Antibody mutations at a peroxiredoxin interface

The starting design was an antibody Fv modelled against a peroxiredoxin from unclassified Chloroflexota, with its loops spread over a charged helical surface and an adjoining loop and strand.

Target: MPTKGTVSLKSGALRQAATSWKERTEGTGAEGATSPEELLAAAHASCFSMALSARVAKAGAPATKLEVSAKVTFGPLPGGGNGVSSSALSVRASAPGLTAEKLRELAEDAAKNCPLSKALEGNVAISVQSALV

Starting design: VH: QVQLVQSGAEVKKPGASVKVSCKASGYTFTFYYMEWVRQAPRQGLEWMGEINLLSGATRLNQKFKDRVTMTRDTSTSTVYMELSSLRSEDTAVYYCARSAPGIAMNYWGQGTLVTVSS VL: DIVMTQTPLSLSVTPGQPASISCRSSQSLVYDGGISRLYWYLHKPGQPPQLLIYEASNRFSGVPDRFSGSGSGTDFTLKISRVEAEDVGVYYCMQDSPDSATFGGGTKVEIK

The predicted pose of the binder on its target:
């Protein structure tokens, strides 16, 4: 919840996830339709955002804003059954002094090494896309 | 039973390119990363770069940035490292090594000897 | 680049005796709220390198408990409580920063 540091929240994204929970206890498609998956996506995006913010600051280019989202996919798991199979992170960064290449490198490392990515290890394919704004 | 099986030894002339393959089995390929590390004769280990096996995104050692290309084929669970403009100092054993979130290079291929000689 | 310095360059150890290897980085390796991104590998003759310790102090699966890692920030130690014949090889520390990975120069461990 706390929004300390250089990261701006994209309140629409977080509120959309919360609204989705509030509005539906019943998945309108399959049982695997995705309110818990949306909360997982929000947690992963939040963890990644904090990890990336610290990295860009350490690189001398603290972000004025990071807009982060995640798309979590429900599907087959290793060893059978269904569940969360991937998390695709996306960030749009406002960070004066940072190059797009450097942002990409730091984002890849944050996506690889943030605590939630470690918790997903072995079960979830993780990717990240980044862009400067 | 994670296995990483690399292509066989290569002999190349200076100025040529080499492409080493690394075929993975025993785990879900796209959940992980692949590193490339080399060791020249009588030298230590040298990291060359990393590829995200889901997206194909790379992080490269600046020393090799202009000469190395890393790719993967998810349908065959195979990773490739191509080093161009070879020099005699590129003679080395080249390893692929799998990384997981938080655990770097936890499984290694058998190594591929690349010899560059005129 | 982060420079990794290992000492000693070589050790000759009587079987059953302890061994200690030091690794120092030119910059702090602490990330993500206190995690030191420091790794230890063993390169045995005729085999590829193998992971022993990840994130400074965690033994990788299958690694005997006679191996332990300690340290934080810039100074790290690998200890082998009782060296066995199968522990012969070159030990490397490695840092994995967001920019690049760097290995130390290696420490050769031999049985005397």
């Amino acid at each position: 919840m706390p929004t300390k540091g250089t990261v701006s929240l994209k309140s629409g994204a977080l509120r959309q996830a919360a609204t989705s929970w509030k509005e539906r206890t019943e998945g309108t498609g399959a049982e695997g339709a995705t309110s818990p998956e949306e909360l997982l996506a929000a947690a992963h995006a939040s963890c990644f955002s904090m990890a990336l913010s610290a990295r860009v600051a350490k690189a001398g280019a603290p972000a004025t804003k990071l807009e982060v989202s995640a798309k979590v996919t429900f599907g087959p798991l290793p060893g059978g059954g269904n569940g969360v199979s991937s998390s695709a992170l996306s960030v749009r960064a406002s960070a004066p002094g940072l190059t797009a290449e450097k942002l990409r490198e730091l984002a890849e490392d944050a996506a690889k090494n943030c605590p939630l990515s470690k918790a997903l290890e072995g079960n979830v394919a993780i990717s990240v896309q980044s862009a400067l704004v | 039973q994670v296995q990483l099986v690399q292509s066989g030894a290569e002999v190349k002339k200076p100025g040529a390119s080499v492409k080493v393959s690394c075929k993975a089995s025993g785990y879900t390929f796209t959940f992980y990363y692949m590193e490339w590390v080399r060791q020249a004769p009588r030298q230590g280990l040298e990291w060359m770069g990393e590829i995200n096996l889901l997206s194909g995104a790379t992080r490269l050692n600046q020393k090799f940035k202009d000469r190395v290309t890393m790719t993967r084929d998810t349908s065959t669970s195979t990773v490739y490292m191509e080093l161009s403009s070879l020099r005699s100092e590129d003679t080395a054993v080249y390893y692929c090594a799998r990384s997981a979130p938080g655990i770097a290079m936890n499984y290694w291929g058998q190594g591929t000897l690349v010899t560059v000689s005129s | 680049d982060i420079v990794m310095t290992q000492t000693p360059l070589s050790l000759s150890v009587t079987p059953g005796q302890p061994a200690s290897i030091s690794c120092r980085s030119s910059q702090s390796l602490v990330y993500d709220g206190g995690i030191s991104r420091l790794y230890w590998y063993l390169h045995k003759p005729g085999q590829p390198p193998q992971l022993l310790i990840y994130e400074a102090s965690n033994r990788f699966s299958g690694v005997p408990d006679r191996f332990s890692g300690s340290g934080s920030g810039t100074d790290f130690t690998l200890k082998i409580s009782r060296v066995e014949a199968e522990d012969v090889g070159v030990y490397y520390c490695m840092q994995d920063s967001p920019d690049s990975a760097t290995f130390g120069g290696g420490t050769k461990v031999e049985i005397k």

All structures and effects on binding were computed rather than measured, with each outcome reflecting how a structure prediction rated the interface. Binder residues are marked HC (heavy chain) or LC (light chain), unmarked residues are the target's, and numbering is sequential along each chain.

Target Lys112 lay against HC Tyr33 and formed salt bridges with HC Glu35, HC Glu50 and LC Asp96. HC Phe31 covered Gly122 through Ala125, while HC Pro101 rested on Ser117, Lys118 and Glu121. Further salt bridges joined LC Asp32 to Arg55, LC Arg37 to Asp109, and LC Glu55 to Lys118. This design was the first running best.

1. HC Tyr32Phe + HC Tyr33Asp + LC Arg37Ser sharply decreased predicted affinity. HC Tyr32 had only grazed the target, but the other mutations removed the ring beside Lys112 and the charge paired with Asp109. Either loss may have mattered, although the mutant could not be placed reliably on the target.

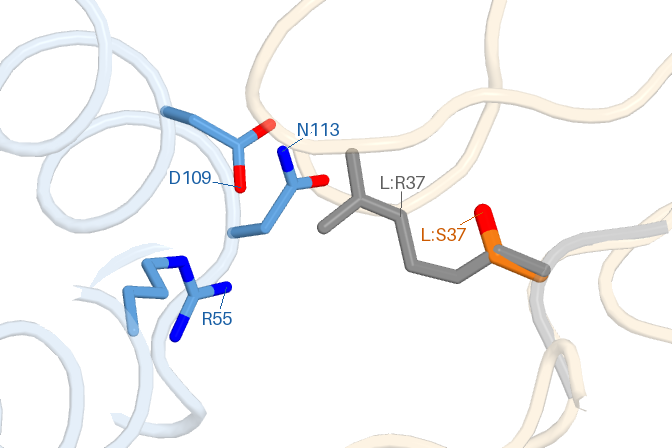
LC Arg37Ser is overlaid on the earlier pose near Arg55, Asp109 and Asn113, with the old side chain gray, the new one orange and target residues blue. Here and below, any dashes link polar atoms that lie close in one sampled model; the text follows the consensus of the predictions, so the two can differ.

2. With HC Thr30His + HC Tyr33Leu + HC Glu50Gln, predicted affinity fell steeply. HC Thr30 had been peripheral, whereas HC Tyr33 and HC Glu50 had both held Lys112. No dependable pose emerged, but removing an aromatic ring and a negative charge together plausibly left that lysine poorly accommodated.

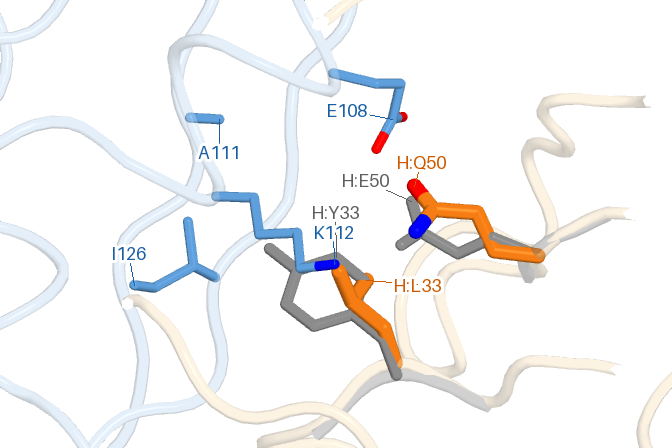
HC Tyr33Leu + HC Glu50Gln are overlaid on the earlier pose near Glu108, Ala111, Lys112 and Ile126.

3. HC Ser55Arg + LC Pro98Asn was predicted to destabilize the complex severely. HC Ser55 had made little contact, while LC Pro98 had nestled against Arg55, Leu106 and Asp109. A flexible, polar asparagine may have replaced the proline ring poorly, but the new contacts were too uncertain to tell.

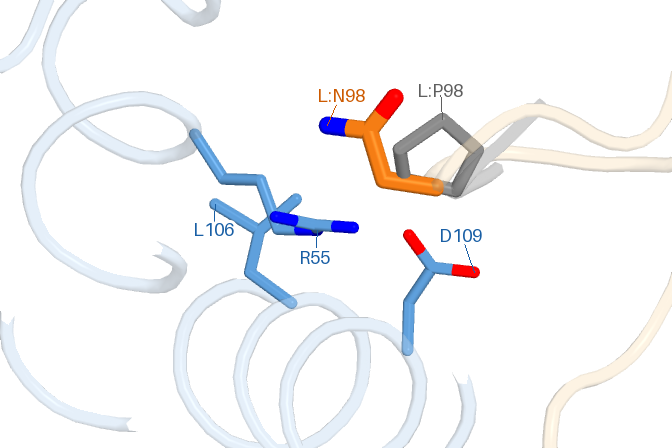
LC Pro98Asn is shown with Arg55, Leu106 and Asp109.

4. Predicted affinity fell far below the running best with HC Glu50Ile + LC Pro98Trp. Isoleucine could not keep the salt bridge to Lys112, and tryptophan may have crowded the helix where proline had fitted. The binding arrangement was unresolved, and the starting design remained the running best.

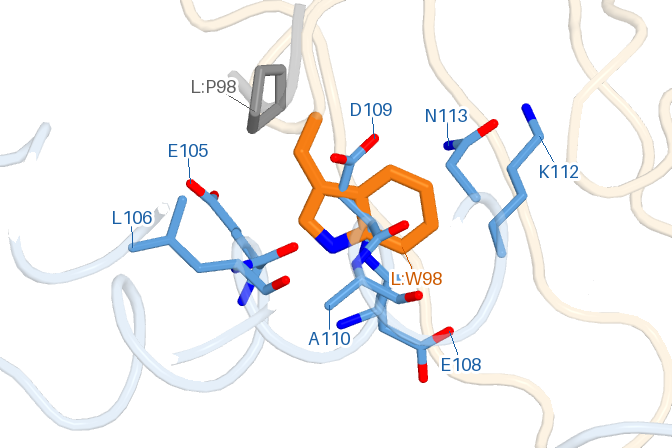
LC Pro98Trp is overlaid on the earlier pose near Glu105, Leu106, Asp109 and Lys112.

5. HC Leu54Gly + HC Ala57Tyr greatly increased predicted affinity. Within CDR-H2, alanine had contacted Glu108, and tyrosine now lay against both Arg104 and Glu108. Glycine gave up leucine's contacts with Ala125 through Ser127, and neighbouring binder residues lost hydrogen bonds to Arg104 and Glu108. A broad ring across two long side chains may have outweighed these losses, though glycine's flexibility could also have helped. Both mutations were carried forward.

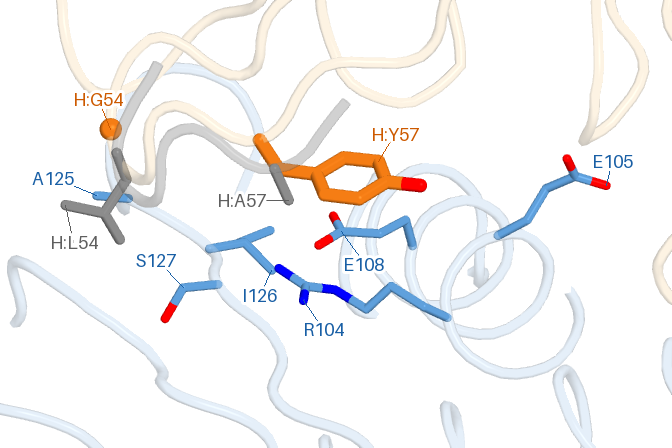
HC Leu54Gly + HC Ala57Tyr are shown with Arg104, Glu108 and Ala125 through Ser127.

6. HC Gly102Trp + LC Glu55Asp + LC Asp96Trp brought a large decrease in predicted affinity. The mutations put bulk at a CDR-H3 glycine close to the target, shortened the acid paired with Lys118, and removed an acid paired with Lys112. Crowding and lost charge pairing were both possible causes, with no trustworthy pose to separate them.

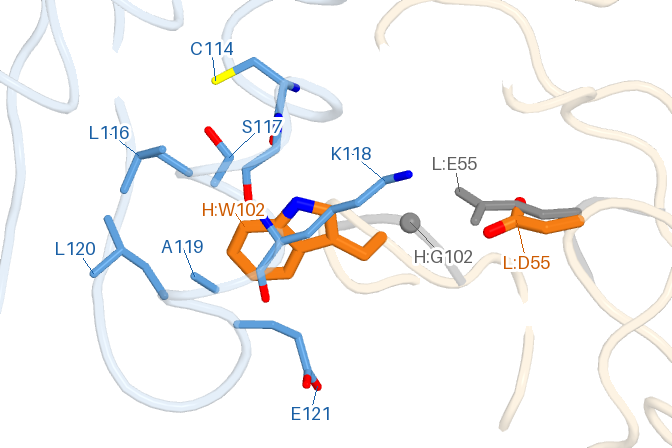
HC Gly102Trp + LC Glu55Asp are overlaid on the earlier pose beside Cys114 through Glu121.

7. Predicted affinity rose with HC Glu35Asp + HC Glu50Trp + LC Val30Asp. Both heavy-chain salt bridges to Lys112 disappeared, but tryptophan lay against the lysine, and HC Gly102 formed a hydrogen bond with its backbone. HC Arg59 exchanged its like-charge approach to Lys112 for contact with Glu105, and HC Tyr32 gained a hydrogen bond to Glu121. LC Asp30 kept valine's backbone hydrogen bond to Lys58. New contacts and reduced repulsion apparently compensated for the lost bridges, and this mutant became the running best.

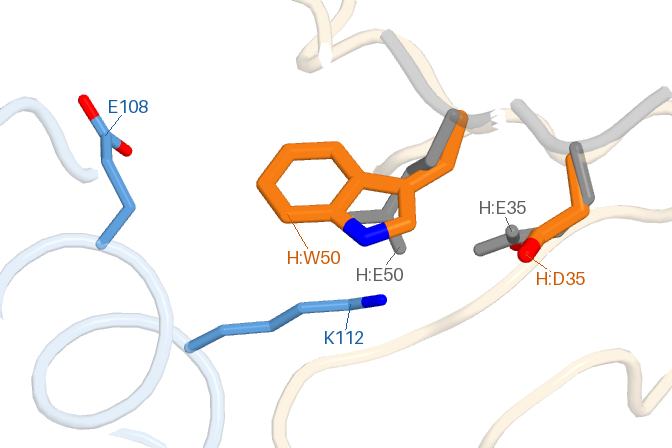
HC Glu35Asp + HC Glu50Trp are shown with Glu108 and Lys112.

8. HC Phe31His + LC Asp99Ser left predicted affinity essentially unchanged. Histidine still covered Gly122 through Ala125 and added hydrogen bonds to the backbone of Gly122 and Val124, while serine removed a negative charge near Glu105. Losing the Pro78 contacts and the bond from HC Tyr32 to Glu121 may have cancelled those gains. The mutant was not retained.

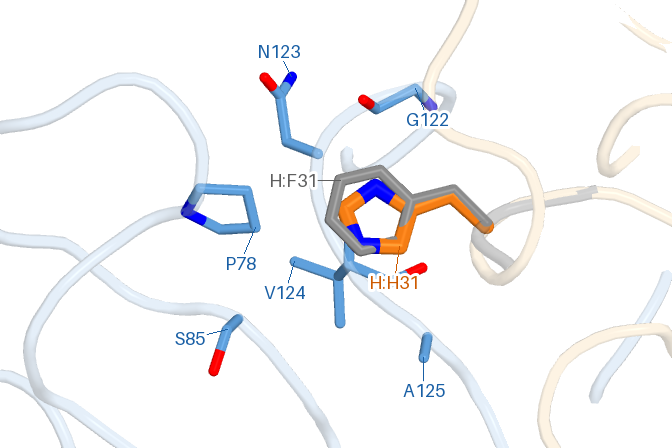
HC Phe31His is shown with Pro78 and Gly122 through Ala125.

9. For HC Tyr32His + HC Asp35Met + LC Ser97Thr, predicted affinity decreased sharply. The shorter histidine lost tyrosine's hydrogen bond to Glu121 and its contact with Gly122. The other mutated sites remained marginal to the interface, and some contacts were gained elsewhere, so the contacts did not fully explain so large a fall.

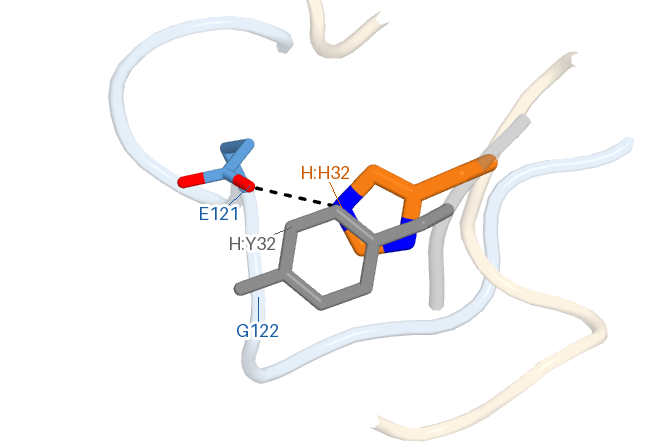
HC Tyr32His is shown with Glu121 and Gly122.

10. HC Trp50Glu + HC Tyr57Ala + HC Ala100Ser was predicted to destabilize the complex. Glutamate restored a salt bridge to Lys112 and serine hydrogen-bonded to Glu121, but alanine lost Arg104 and scarcely reached Glu108. The missing tyrosine ring was a likely cause, although contacts with Pro78 also disappeared.

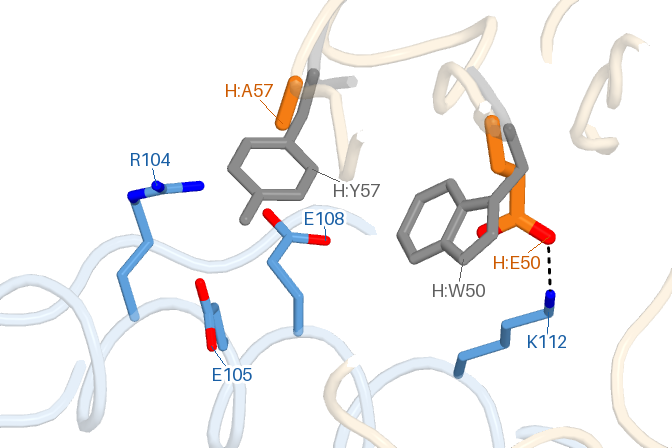
HC Trp50Glu + HC Tyr57Ala are shown with Arg104, Glu105, Glu108 and Lys112.

11. HC Phe31His + HC Trp50Glu + HC Pro101Arg was predicted to stabilize the complex. Proline had rested on Ser117 and Glu121. Arginine kept these contacts, reached Lys112, Lys118 and Ile126, formed a salt bridge with Glu121, and hydrogen-bonded to the Ala111 backbone. Histidine bonded to the Gly122 backbone, and glutamate again paired with Lys112. Those two mutations had appeared earlier in mutants that brought no gain, which pointed toward arginine's reach and charge without isolating its effect. All three entered the running best.

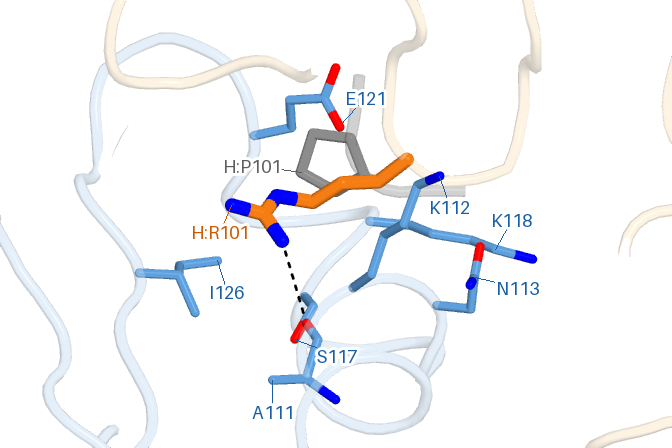
HC Pro101Arg is shown with Ala111, Lys112, Ser117, Lys118, Glu121 and Ile126.

12. Predicted affinity fell steeply with HC Arg101Tyr + LC Asp32Glu. Tyrosine covered much of the same surface and hydrogen-bonded to the backbone of Val124 and Ile126, but lost the Glu121 salt bridge and the Ala111 bond. LC Glu32 still paired with Arg55 but no longer contacted Pro115. The result suggested that bulk could not replace arginine's charge, though the longer light-chain acid may have contributed.

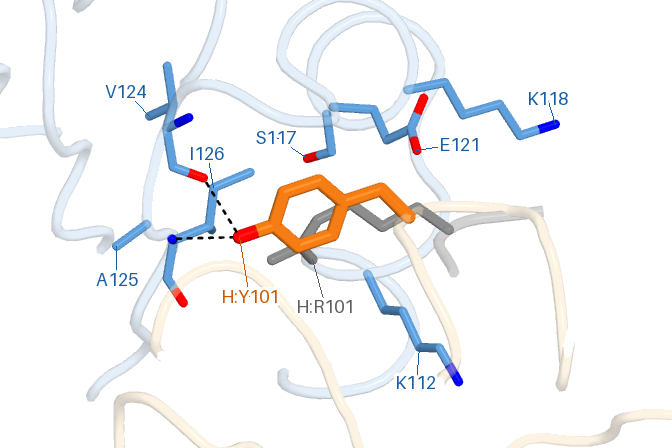
HC Arg101Tyr is shown with Lys112, Ser117, Glu121, Val124 and Ile126.

13. HC Tyr33Ser + HC Ser99Glu + LC Ser28Thr greatly decreased predicted affinity. HC Glu99 gained a salt bridge to Lys112, but HC Ser33 lost contact with that lysine, and LC Thr28 lacked serine's backbone hydrogen bond to Lys58. Hydrogen bonds to Glu108, Ala111 and Asn113 also vanished. An extra charge pair seemed unable to offset the missing ring and these wider losses.

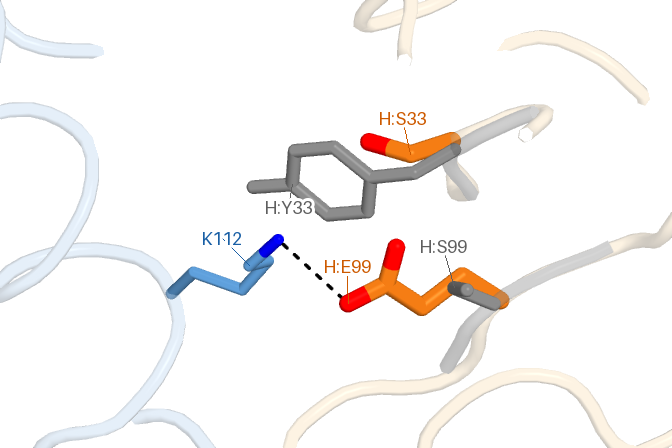
HC Tyr33Ser + HC Ser99Glu are shown with Lys112.

14. With HC Arg59Thr + HC Arg101Leu + LC Asp32Asn, predicted affinity fell sharply. Threonine removed a positive charge near Lys112, but leucine and asparagine removed the charges paired with Glu121 and Arg55. Those losses probably outweighed any relief of repulsion, although the mutant had no reliable placement to inspect.

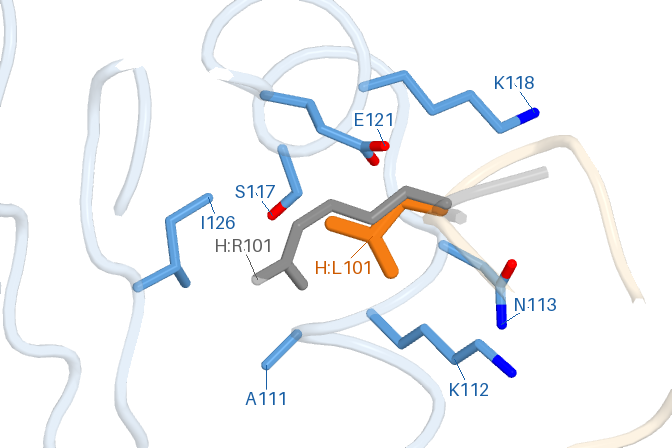
HC Arg101Leu is overlaid on the earlier pose near Ala111, Lys112, Ser117, Glu121 and Ile126.

Mutant 11 was the best overall, with a confidently modelled interface and predicted affinity far above the start. It carried HC Phe31His + HC Glu35Asp + HC Leu54Gly + HC Ala57Tyr + HC Pro101Arg + LC Val30Asp.

Final design: VH: QVQLVQSGAEVKKPGASVKVSCKASGYTFTHYYMDWVRQAPRQGLEWMGEINLGSGYTRLNQKFKDRVTMTRDTSTSTVYMELSSLRSEDTAVYYCARSARGIAMNYWGQGTLVTVSS VL: DIVMTQTPLSLSVTPGQPASISCRSSQSLDYDGGISRLYWYLHKPGQPPQLLIYEASNRFSGVPDRFSGSGSGTDFTLKISRVEAEDVGVYYCMQDSPDSATFGGGTKVEIK

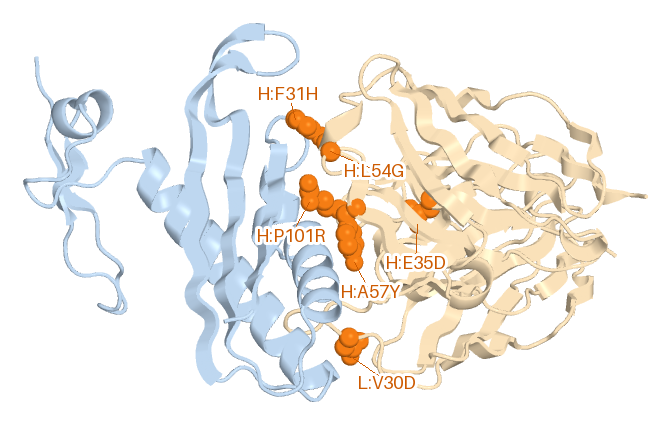
The final complex is shown with the target pale blue, the binder pale orange and side chains that differ from the start as orange spheres.

Because mutations came in groups, preferences at single positions remained inferences. The predictions favored tyrosine at HC 57 across Arg104 and Glu108, together with glycine at HC 54, and a long, positive arginine at HC 101 reaching Glu121 and the Ala111 backbone. Around Lys112 they favored keeping HC Tyr33, with either glutamate or tryptophan at HC 50. At HC 31, phenylalanine or histidine could cover Gly122 through Ala125.

On the light chain, they favored keeping LC Asp32, LC Arg37 and LC Glu55 opposite complementary charges, and compact LC Pro98 against the helix. They argued against removing the ring at HC 33 or the charge at HC 101, adding bulk at HC 102 or LC 98, and giving up the packing of HC Tyr33 or HC Tyr57 in exchange for another salt bridge.